Designing a minibinder against a bacterial class I SAM-dependent methyltransferase

Target sequence: MSDYDAVARYYDADHSDFADDLPFYRELARRTGGRVLEAMCGSGRLLVPLAEAGFRLTGIDSSPMMIERARSRIAAAGLGERIALHYGDVRREIPPGRHRLAIVALNSFMHLTSVADQLAALERIHRALEPDGLLAIDVFNPHARSLADSHGELALDRTFRLEDGTRVQKFVAQRANLAEQLNHVTFIYDEIDGADQVHRTTQCMILRWFYRYEIEHLMERAGFAVEAIYGSYDLDPFRGDSDIMLTVAQRRLRRRHRL

Starting binder sequence: MKKEIVYLRLDYADDIIAIYLVRKLGEGRVSYVELMMNSEGDVDFSRVAMKLSWVEEFIENDPELKEISEDEFRRILYENVGDDEDLVEEVLR

Here is the predicted structure of the unmutated complex.
Amino acid sequence: MSDYDAVARYYDADHSDFADDLPFYRELARRTGGRVLEAMCGSGRLLVPLAEAGFRLTGIDSSPMMIERARSRIAAAGLGERIALHYGDVRREIPPGRHRLAIVALNSFMHLTSVADQLAALERIHRALEPDGLLAIDVFNPHARSLADSHGELALDRTFRLEDGTRVQKFVAQRANLAEQLNHVTFIYDEIDGADQVHRTTQCMILRWFYRYEIEHLMERAGFAVEAIYGSYDLDPFRGDSDIMLTVAQRRLRRRHRL
Amino acid sequence: MKKEIVYLRLDYADDIIAIYLVRKLGEGRVSYVELMMNSEGDVDFSRVAMKLSWVEEFIENDPELKEISEDEFRRILYENVGDDEDLVEEVLR
Repeated sequence: MSDYDAVARYYDADHSDFADDLPFYRELARRTGGRVLEAMCGSGRLLVPLAEAGFRLTGIDSSPMMIERARSRIAAAGLGERIALHYGDVRREIPPGRHRLAIVALNSFMHLTSVADQLAALERIHRALEPDGLLAIDVFNPHARSLADSHGELALDRTFRLEDGTRVQKFVAQRANLAEQLNHVTFIYDEIDGADQVHRTTQCMILRWFYRYEIEHLMERAGFAVEAIYGSYDLDPFRGDSDIMLTVAQRRLRRRHRL
Repeated sequence: MKKEIVYLRLDYADDIIAIYLVRKLGEGRVSYVELMMNSEGDVDFSRVAMKLSWVEEFIENDPELKEISEDEFRRILYENVGDDEDLVEEVLR
């Protein structure tokens, strides 16, 4: 098994049971009706339960390994007629369709580290939505002090098991560049086999965090009118001590001024 | 899609009309133009290259998406935004 395949397995095992956001997205999809787009959908964590709830979905992700895993989950659940899954980069292209809701869940938007990439993705999402369609973006709330205190210290994050019972220890190191709003994250996965041998896989990534005012300006620039910013999946208003920043915005036609 | 250029129309609630000009670029790709307009003069215009197969799937599977003639496309275009000559030229490019 390649390290690339292993990282996809670890990511799924680490996140497969997270469902705290599902009631929020299910209710939002019920409100909007119609087809749901999940941009950067990964292995289908939201696609599958939303399709089981009766929605029609489009999923797109640029990771071949995650798309392959999503195809397997969709097939195993018998949901191939409800979910259109696509391999692609949301900065470049999104399938045309009449989506009434677009979702960018669970910090996925943070992988777009430049303003140009953020605007490119938002432009494609804007075009994929019907008039008055909604966009929901889910990112963590940046706590500046916690970010400033992140100096690369290695910490045990959690322990979990793969499907075959193999134990994995996940470590995280974070180093924040406050001026650039970039968090350099190192994940270390120590897989422990039945003979007490350790296989270590390291994954590095750079994540861009967003401040509330910044996300509002970004949405407006991309042709979205912000409806609400929540601090929880229970619709609490966003506050400084909120854990997440959950933005709901509506596609608007851009006005043409004659005067 | 057998034609080199296809013209499409989609009607939404509240008198919003979307018209499309889809042009083959070769190698399985198209230029996909969308012009969305309301009765108050608000517009959205975009041009993007995308996979031909995605547009073919959209045309085949959406019963409200209608193919229209070039003459009808031009009529809708000029009736709604004809006073903006730069936009008309950009849409038809």

All structures and effects described here are computed predictions, and none has been confirmed by experiment.

1. The first variant changes binder aspartate 44 to valine and valine 55 to phenylalanine. Asp44, on strand 4, forms a salt bridge with target Arg251, rests against Leu253 and hydrogen bonds to the Arg254 backbone. Val55, in helix 1, only grazes target Pro96. The pair is predicted to be severely damaging, so the starting sequence remains the working design. No reliable bound arrangement emerges. Valine cannot make aspartate's polar contacts, and phenylalanine may crowd its surroundings, but the two effects cannot be separated.

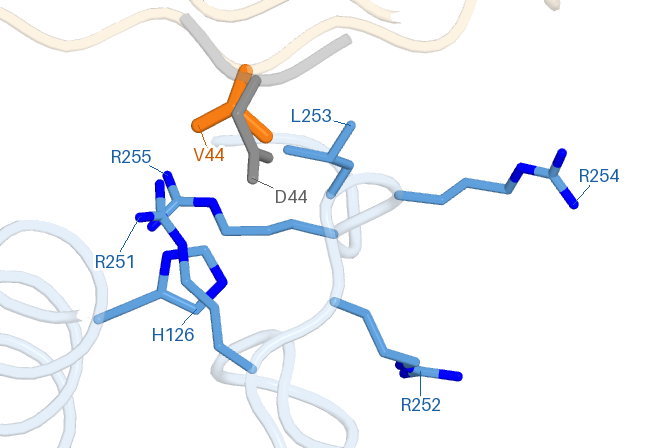
Binder aspartate 44 to valine near target Arg251, Leu253 and Arg254, with the old side chain gray, the new one orange and target residues blue. The close-ups each come from a single predicted structure, whose polar contacts are dashed; a bond that most other predictions lack is treated as absent in the text.

2. Next come binder glutamate 34 to arginine, on strand 3, and aspartate 83 to glutamate, in a loop. The original residues form salt bridges with target Arg251 and Arg256, respectively. The calculation disfavors this variant, and it is dropped. Binder Arg34 hydrogen bonds to the backbone of target Arg127 but puts positive charge beside both Arg127 and Arg251, while binder Glu83 finds no lasting partner. Repulsion and the lost salt bridges are plausible causes.

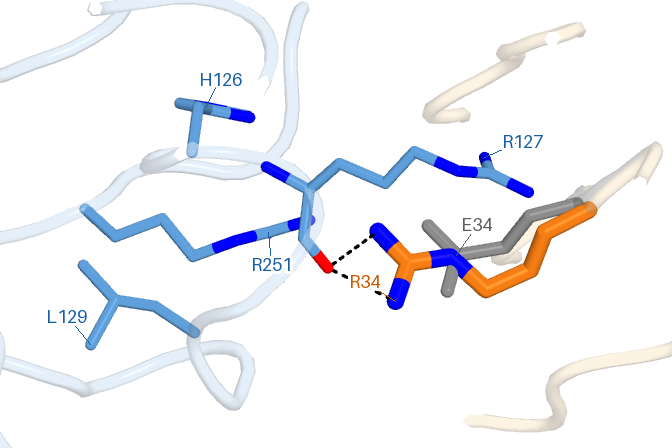
Binder glutamate 34 to arginine, with target His126, Arg127, Leu129 and Arg251.

3. Binder phenylalanine 58 to tryptophan enlarges a helix 1 residue that lies against target Pro96, Gly97 and Arg98. The mutation is predicted to be neutral and is not kept. Tryptophan still covers Pro96 and Gly97 but no longer touches Arg98, which also loses its salt bridge to binder Glu64. The larger ring seems to fit without offering a net gain.

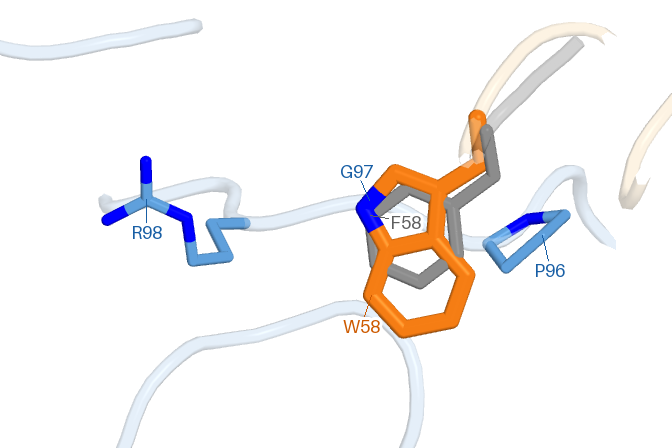
Binder phenylalanine 58 to tryptophan, with target Pro96, Gly97 and Arg98.

4. On strand 4, binder alanine 49 to glutamate replaces a residue that has only marginal contact with target Arg92 and Glu93. This is predicted to be beneficial, and Glu49 enters the working design. The glutamate is just as peripheral, so its own contacts do not explain the gain. Nearby, binder Lys51 acquires a backbone hydrogen bond with target Glu93, which suggests a small local adjustment. Extra negative charge may also suit this arginine-rich surface.

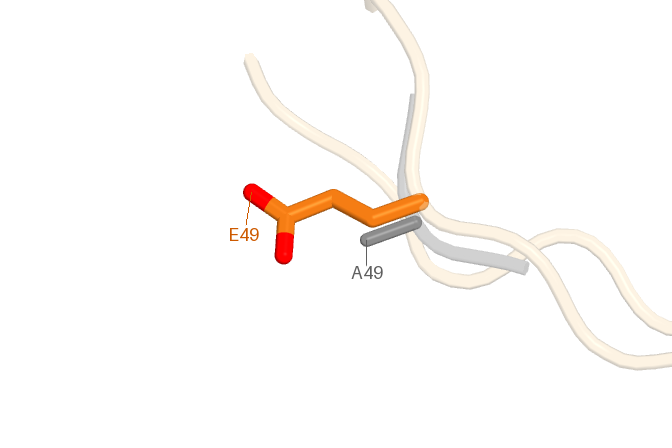
Binder alanine 49 to glutamate, with no target residue close enough to be drawn.

5. This variant combines binder glutamate 49 to alanine, aspartate 62 to leucine, aspartate 83 to asparagine and leucine 87 to tyrosine. Glu49 skims target Arg92 and Glu93, and the loop residue Asp62 forms a salt bridge with target Arg98. Asp83 has no consistent partner here, and Leu87, in helix 3, brushes target Arg256. The set is predicted to be deleterious and is discarded. Leu62 only rests against target Arg98, Asn83 remains unengaged and Tyr87 meets target His257. The salt bridge between binder Asp42 and target Arg255 also disappears. Removing acidic groups opposite a basic surface may be the cost, although no single mutation can be blamed.

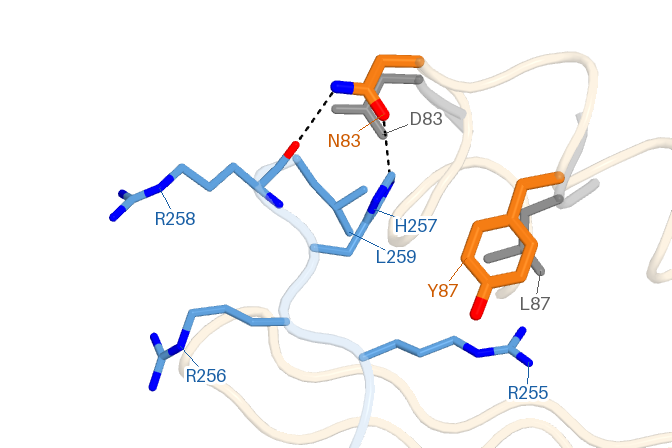
Binder leucine 87 to tyrosine and aspartate 83 to asparagine, with target Arg255 through Leu259.

6. Binder aspartate 44 to serine and serine 46 to aspartate move a negative charge along strand 4. In the working design, Asp44 forms salt bridges with target Arg251 and Arg254, touches Leu253 and hydrogen bonds to the Arg254 backbone. Ser46 hydrogen bonds to target Arg127. The swap is favored by the calculation, and both mutations are carried forward. Ser44 holds target Arg251 through a hydrogen bond, while Asp46 forms salt bridges with target Arg124 and Arg127. The charge appears better spent on these helical arginines. Position 44 evidently can do without it in this combination, perhaps because serine, unlike valine, remains polar.

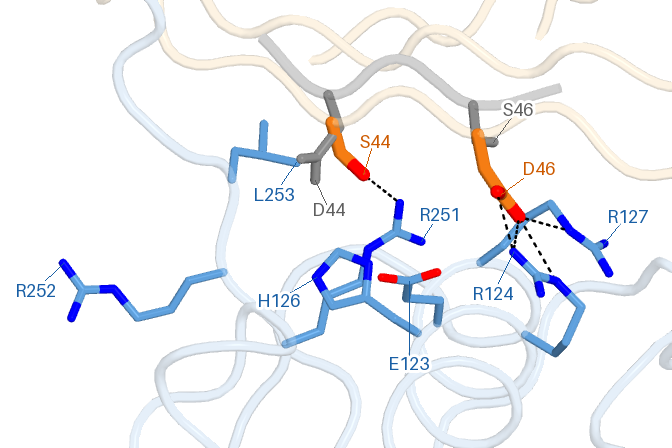
Binder aspartate 44 to serine and serine 46 to aspartate, with target residues including Arg124, Arg127 and Arg251.

7. Here the mutations are binder tyrosine 32 to leucine and glutamate 57 to proline. Tyr32, on strand 3, sits against target Pro96 and Arg127, whereas Glu57, in helix 1, hardly reaches target His86. Together they are predicted to be tolerated, with no gain, and the working design stays unchanged. Leu32 retains Pro96 but not Arg127, and Pro57 makes no steady contact. Binder Trp54 gives up its hydrogen bond to target His86 and picks up contacts with Ile60 and Tyr87. Gains and losses may cancel, with leucine hydrophobic enough to keep the proline covered.

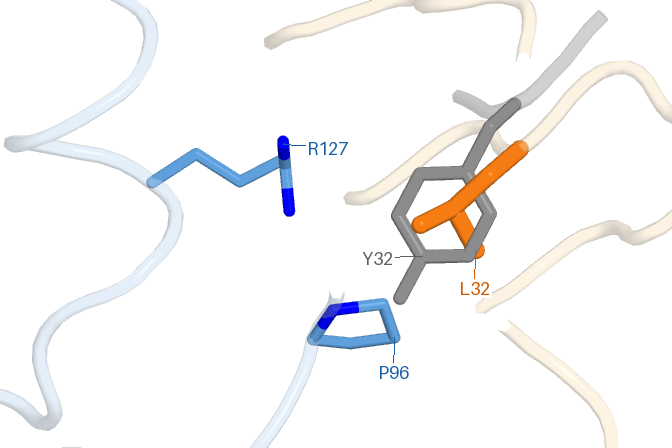
Binder tyrosine 32 to leucine, with target Pro96 and Arg127.

8. Binder glycine 41 to alanine is paired with glutamate 49 to leucine, both on strand 4. Gly41 lightly touches target Arg254 and Arg256, and Glu49 lies at the fringe of target Arg92 and Glu93. The combination is predicted to be harmful and is left behind. Ala41 gains a backbone hydrogen bond with target Arg256 and Leu49 stays peripheral, so the contacts give no clear explanation. Losing the charge at 49 would fit the earlier results, but alanine could also strain a backbone shape that suits glycine.

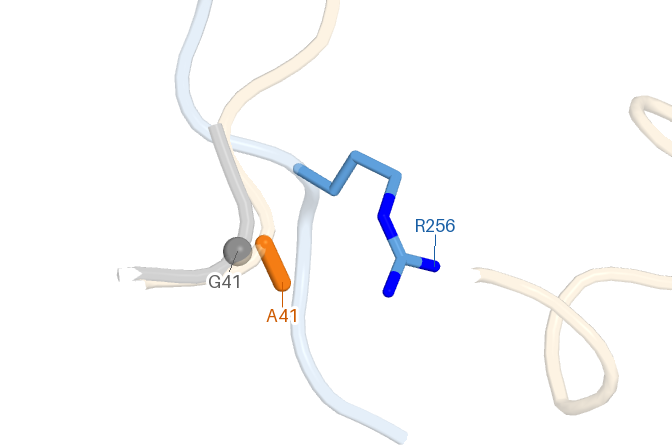
Binder glycine 41 to alanine, beside target Arg256.

9. Binder glutamate 64 to aspartate shortens a loop residue that lies along target Arg98 and forms a salt bridge with it. The change is predicted to be harmless but no improvement, so Glu64 stays. Aspartate preserves the salt bridge without the accompanying packing, suggesting that side-chain length matters little here.

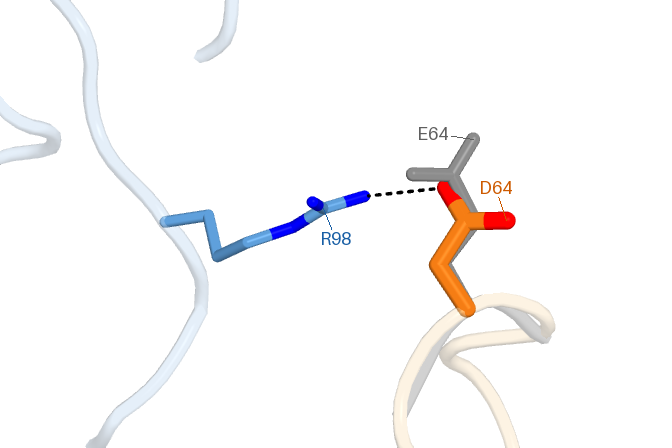
Binder glutamate 64 to aspartate, beside target Arg98.

10. Binder glutamate 57 to tyrosine puts an aromatic ring at a helix position that scarcely contacts target His86. This mutation is disfavored by the calculation and is not adopted. Tyrosine establishes no stable target contact, leaving the decline unexplained. Lost charge alone is an unconvincing reason, since the variant containing Pro57 is predicted to be tolerated.

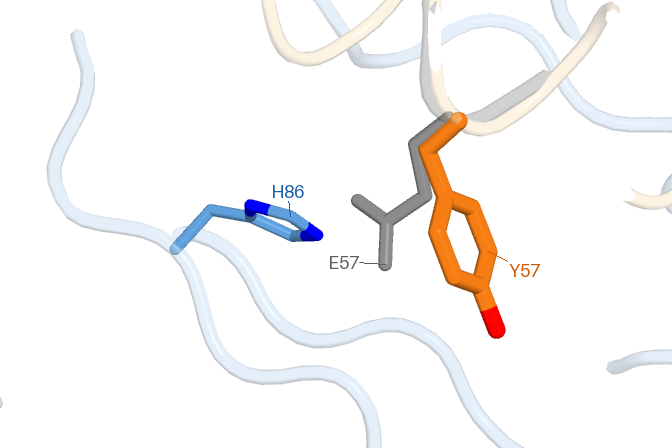
Binder glutamate 57 to tyrosine, near target His86.

11. This variant brings together binder tyrosine 32 to phenylalanine, glutamate 34 to glutamine, valine 43 to alanine and phenylalanine 58 to tryptophan. Tyr32 contacts target Pro96 and Arg127, and Glu34 touches target Arg127 and forms a salt bridge with Arg251. Val43 makes a backbone-to-backbone hydrogen bond with target Arg254 and leans on Arg256, while Phe58 covers target Pro96 and Gly97. The group is predicted to be advantageous and becomes the working design. Phe32 keeps the tyrosine's partners, Ala43 keeps the backbone bond and Trp58 rests on target Pro96. Gln34 hydrogen bonds to both target Arg251 and the Arg127 backbone, as an amide can both accept and donate. Binder Glu64 loses its salt bridge to target Arg98. The glutamine is an appealing explanation for the gain, but it is never tested alone.

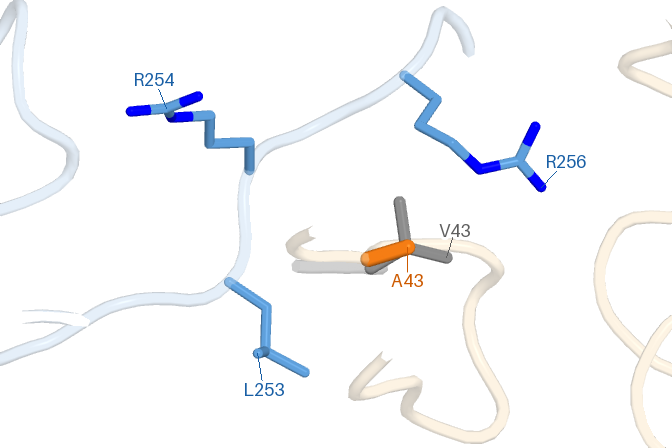
Binder valine 43 to alanine, with target Leu253, Arg254 and Arg256.

12. Now the binder takes phenylalanine 32 to tyrosine, alanine 43 to serine, tryptophan 54 to valine and aspartate 84 to arginine. Phe32 lies on target Pro96 and Arg127, and Ala43 pairs with the backbone of target Arg254. Trp54, in helix 1, hydrogen bonds to target His86 and nestles against it, Glu93, Ile94 and Pro95. The loop residue Asp84 forms a salt bridge with target Arg256. The calculation strongly disfavors the variant, which is set aside. No dependable complex is predicted. Tyr32 is an unlikely culprit, having served in earlier designs. Shrinking the well-connected tryptophan and reversing a charge opposite an arginine are likelier causes, though neither is isolated.

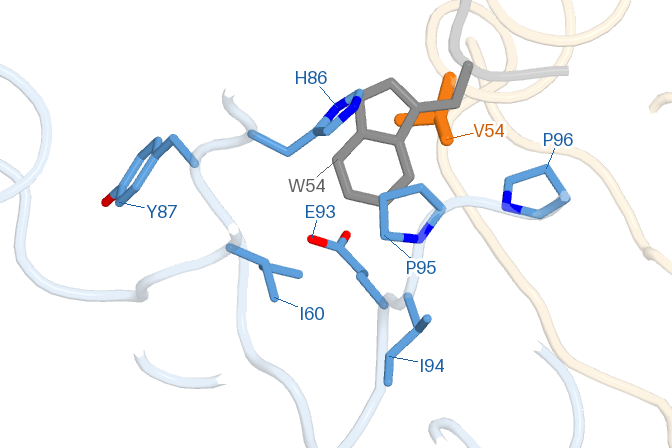
Binder tryptophan 54 to valine, with target Ile60, His86, Tyr87 and Glu93 through Pro96.

13. Binder phenylalanine 32 to glutamate places an acid where the ring meets target Pro96 and Arg127. This single mutation is predicted to be highly deleterious, and Phe32 is retained. The binder no longer has a convincing docked position. Tyrosine, phenylalanine and leucine all offer the proline a nonpolar surface, whereas glutamate probably buries a charge there, at a cost the neighboring arginine cannot repay.

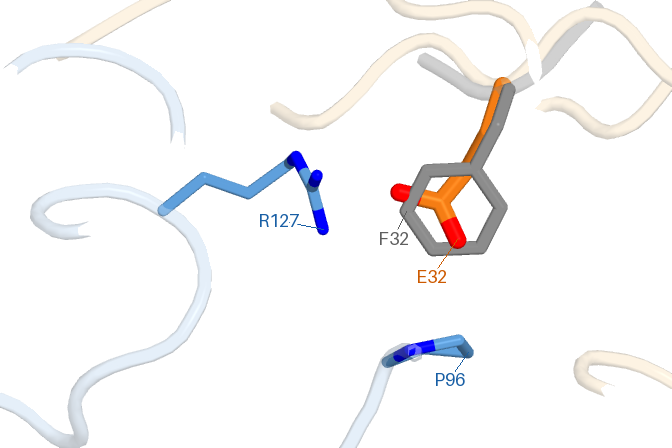
Binder phenylalanine 32 to glutamate, overlaid on the earlier design's pose, with target Pro96 and Arg127.

14. The mutations here are binder tyrosine 12 to arginine, methionine 36 to lysine, aspartate 42 to leucine and aspartate 46 to glutamate. Tyr12, on strand 1, contacts target Arg98, Glu130 and Pro131, and Met36, on strand 3, contacts target Pro131, Arg251 and Leu253. Asp42 lies along target Leu253, Arg254 and Arg255, while Asp46 forms salt bridges with target Arg124 and Arg127. The variant is predicted to be very harmful and is not kept. Its placement on the target is too uncertain to assign contacts. Replacing packing residues with positive charges next to target arginines is a likely problem, but any of the mutations could contribute.

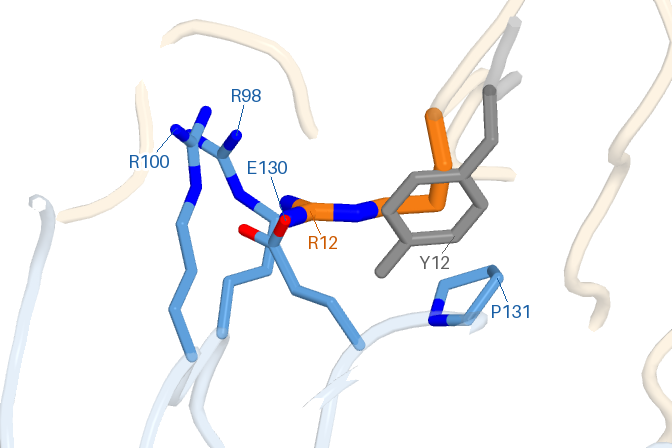
Binder tyrosine 12 to arginine, overlaid on the earlier design's pose, with target Arg98, Arg100, Glu130 and Pro131.

The best design overall is variant 11, which carries Phe32, Gln34, Ala43, Ser44, Asp46, Glu49 and Trp58. The calculation favors it by a wide margin over the start and predicts its interface with confidence.

Final binder sequence: MKKEIVYLRLDYADDIIAIYLVRKLGEGRVSFVQLMMNSEGDASFDRVEMKLSWVEEWIENDPELKEISEDEFRRILYENVGDDEDLVEEVLR

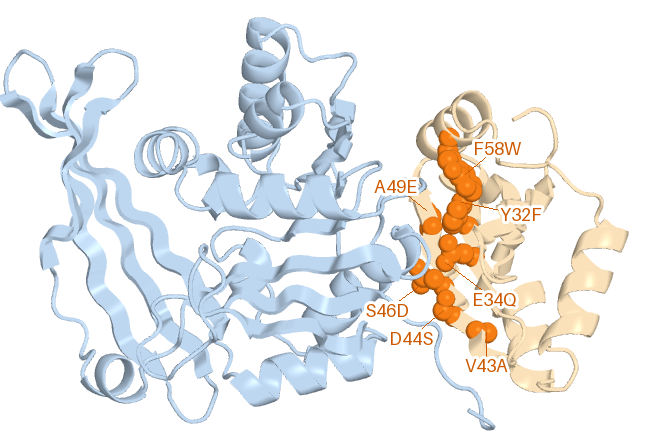
The final complex, with the target pale blue, the binder pale orange and side chains that differ from the start shown as orange spheres.

For this target, the predictions favor nonpolar packing on its proline-containing loops, surrounded by acidic and neutral polar groups facing its arginines. The clearest requirement is a hydrophobic side chain at binder position 32, against target Pro96, where position 58 accepts either phenylalanine or tryptophan. Binder Trp54, beside target His86 and Pro95, and Tyr12 and Met36, on target Pro131, also look worth preserving, although that evidence comes from combined mutations.

Among polar contacts, the predictions favor binder Asp46 facing target Arg124 and Arg127, with Ser44 and Gln34 hydrogen bonding to target Arg251 and the backbone at position 43 pairing with target Arg254. They also favor glutamate at the peripheral binder position 49, and accept either acid at 64. They argue against an acid at binder position 32, tyrosine at 57 and, less directly, new positive charges near the target's arginines or purely hydrophobic replacements for the acids that face them.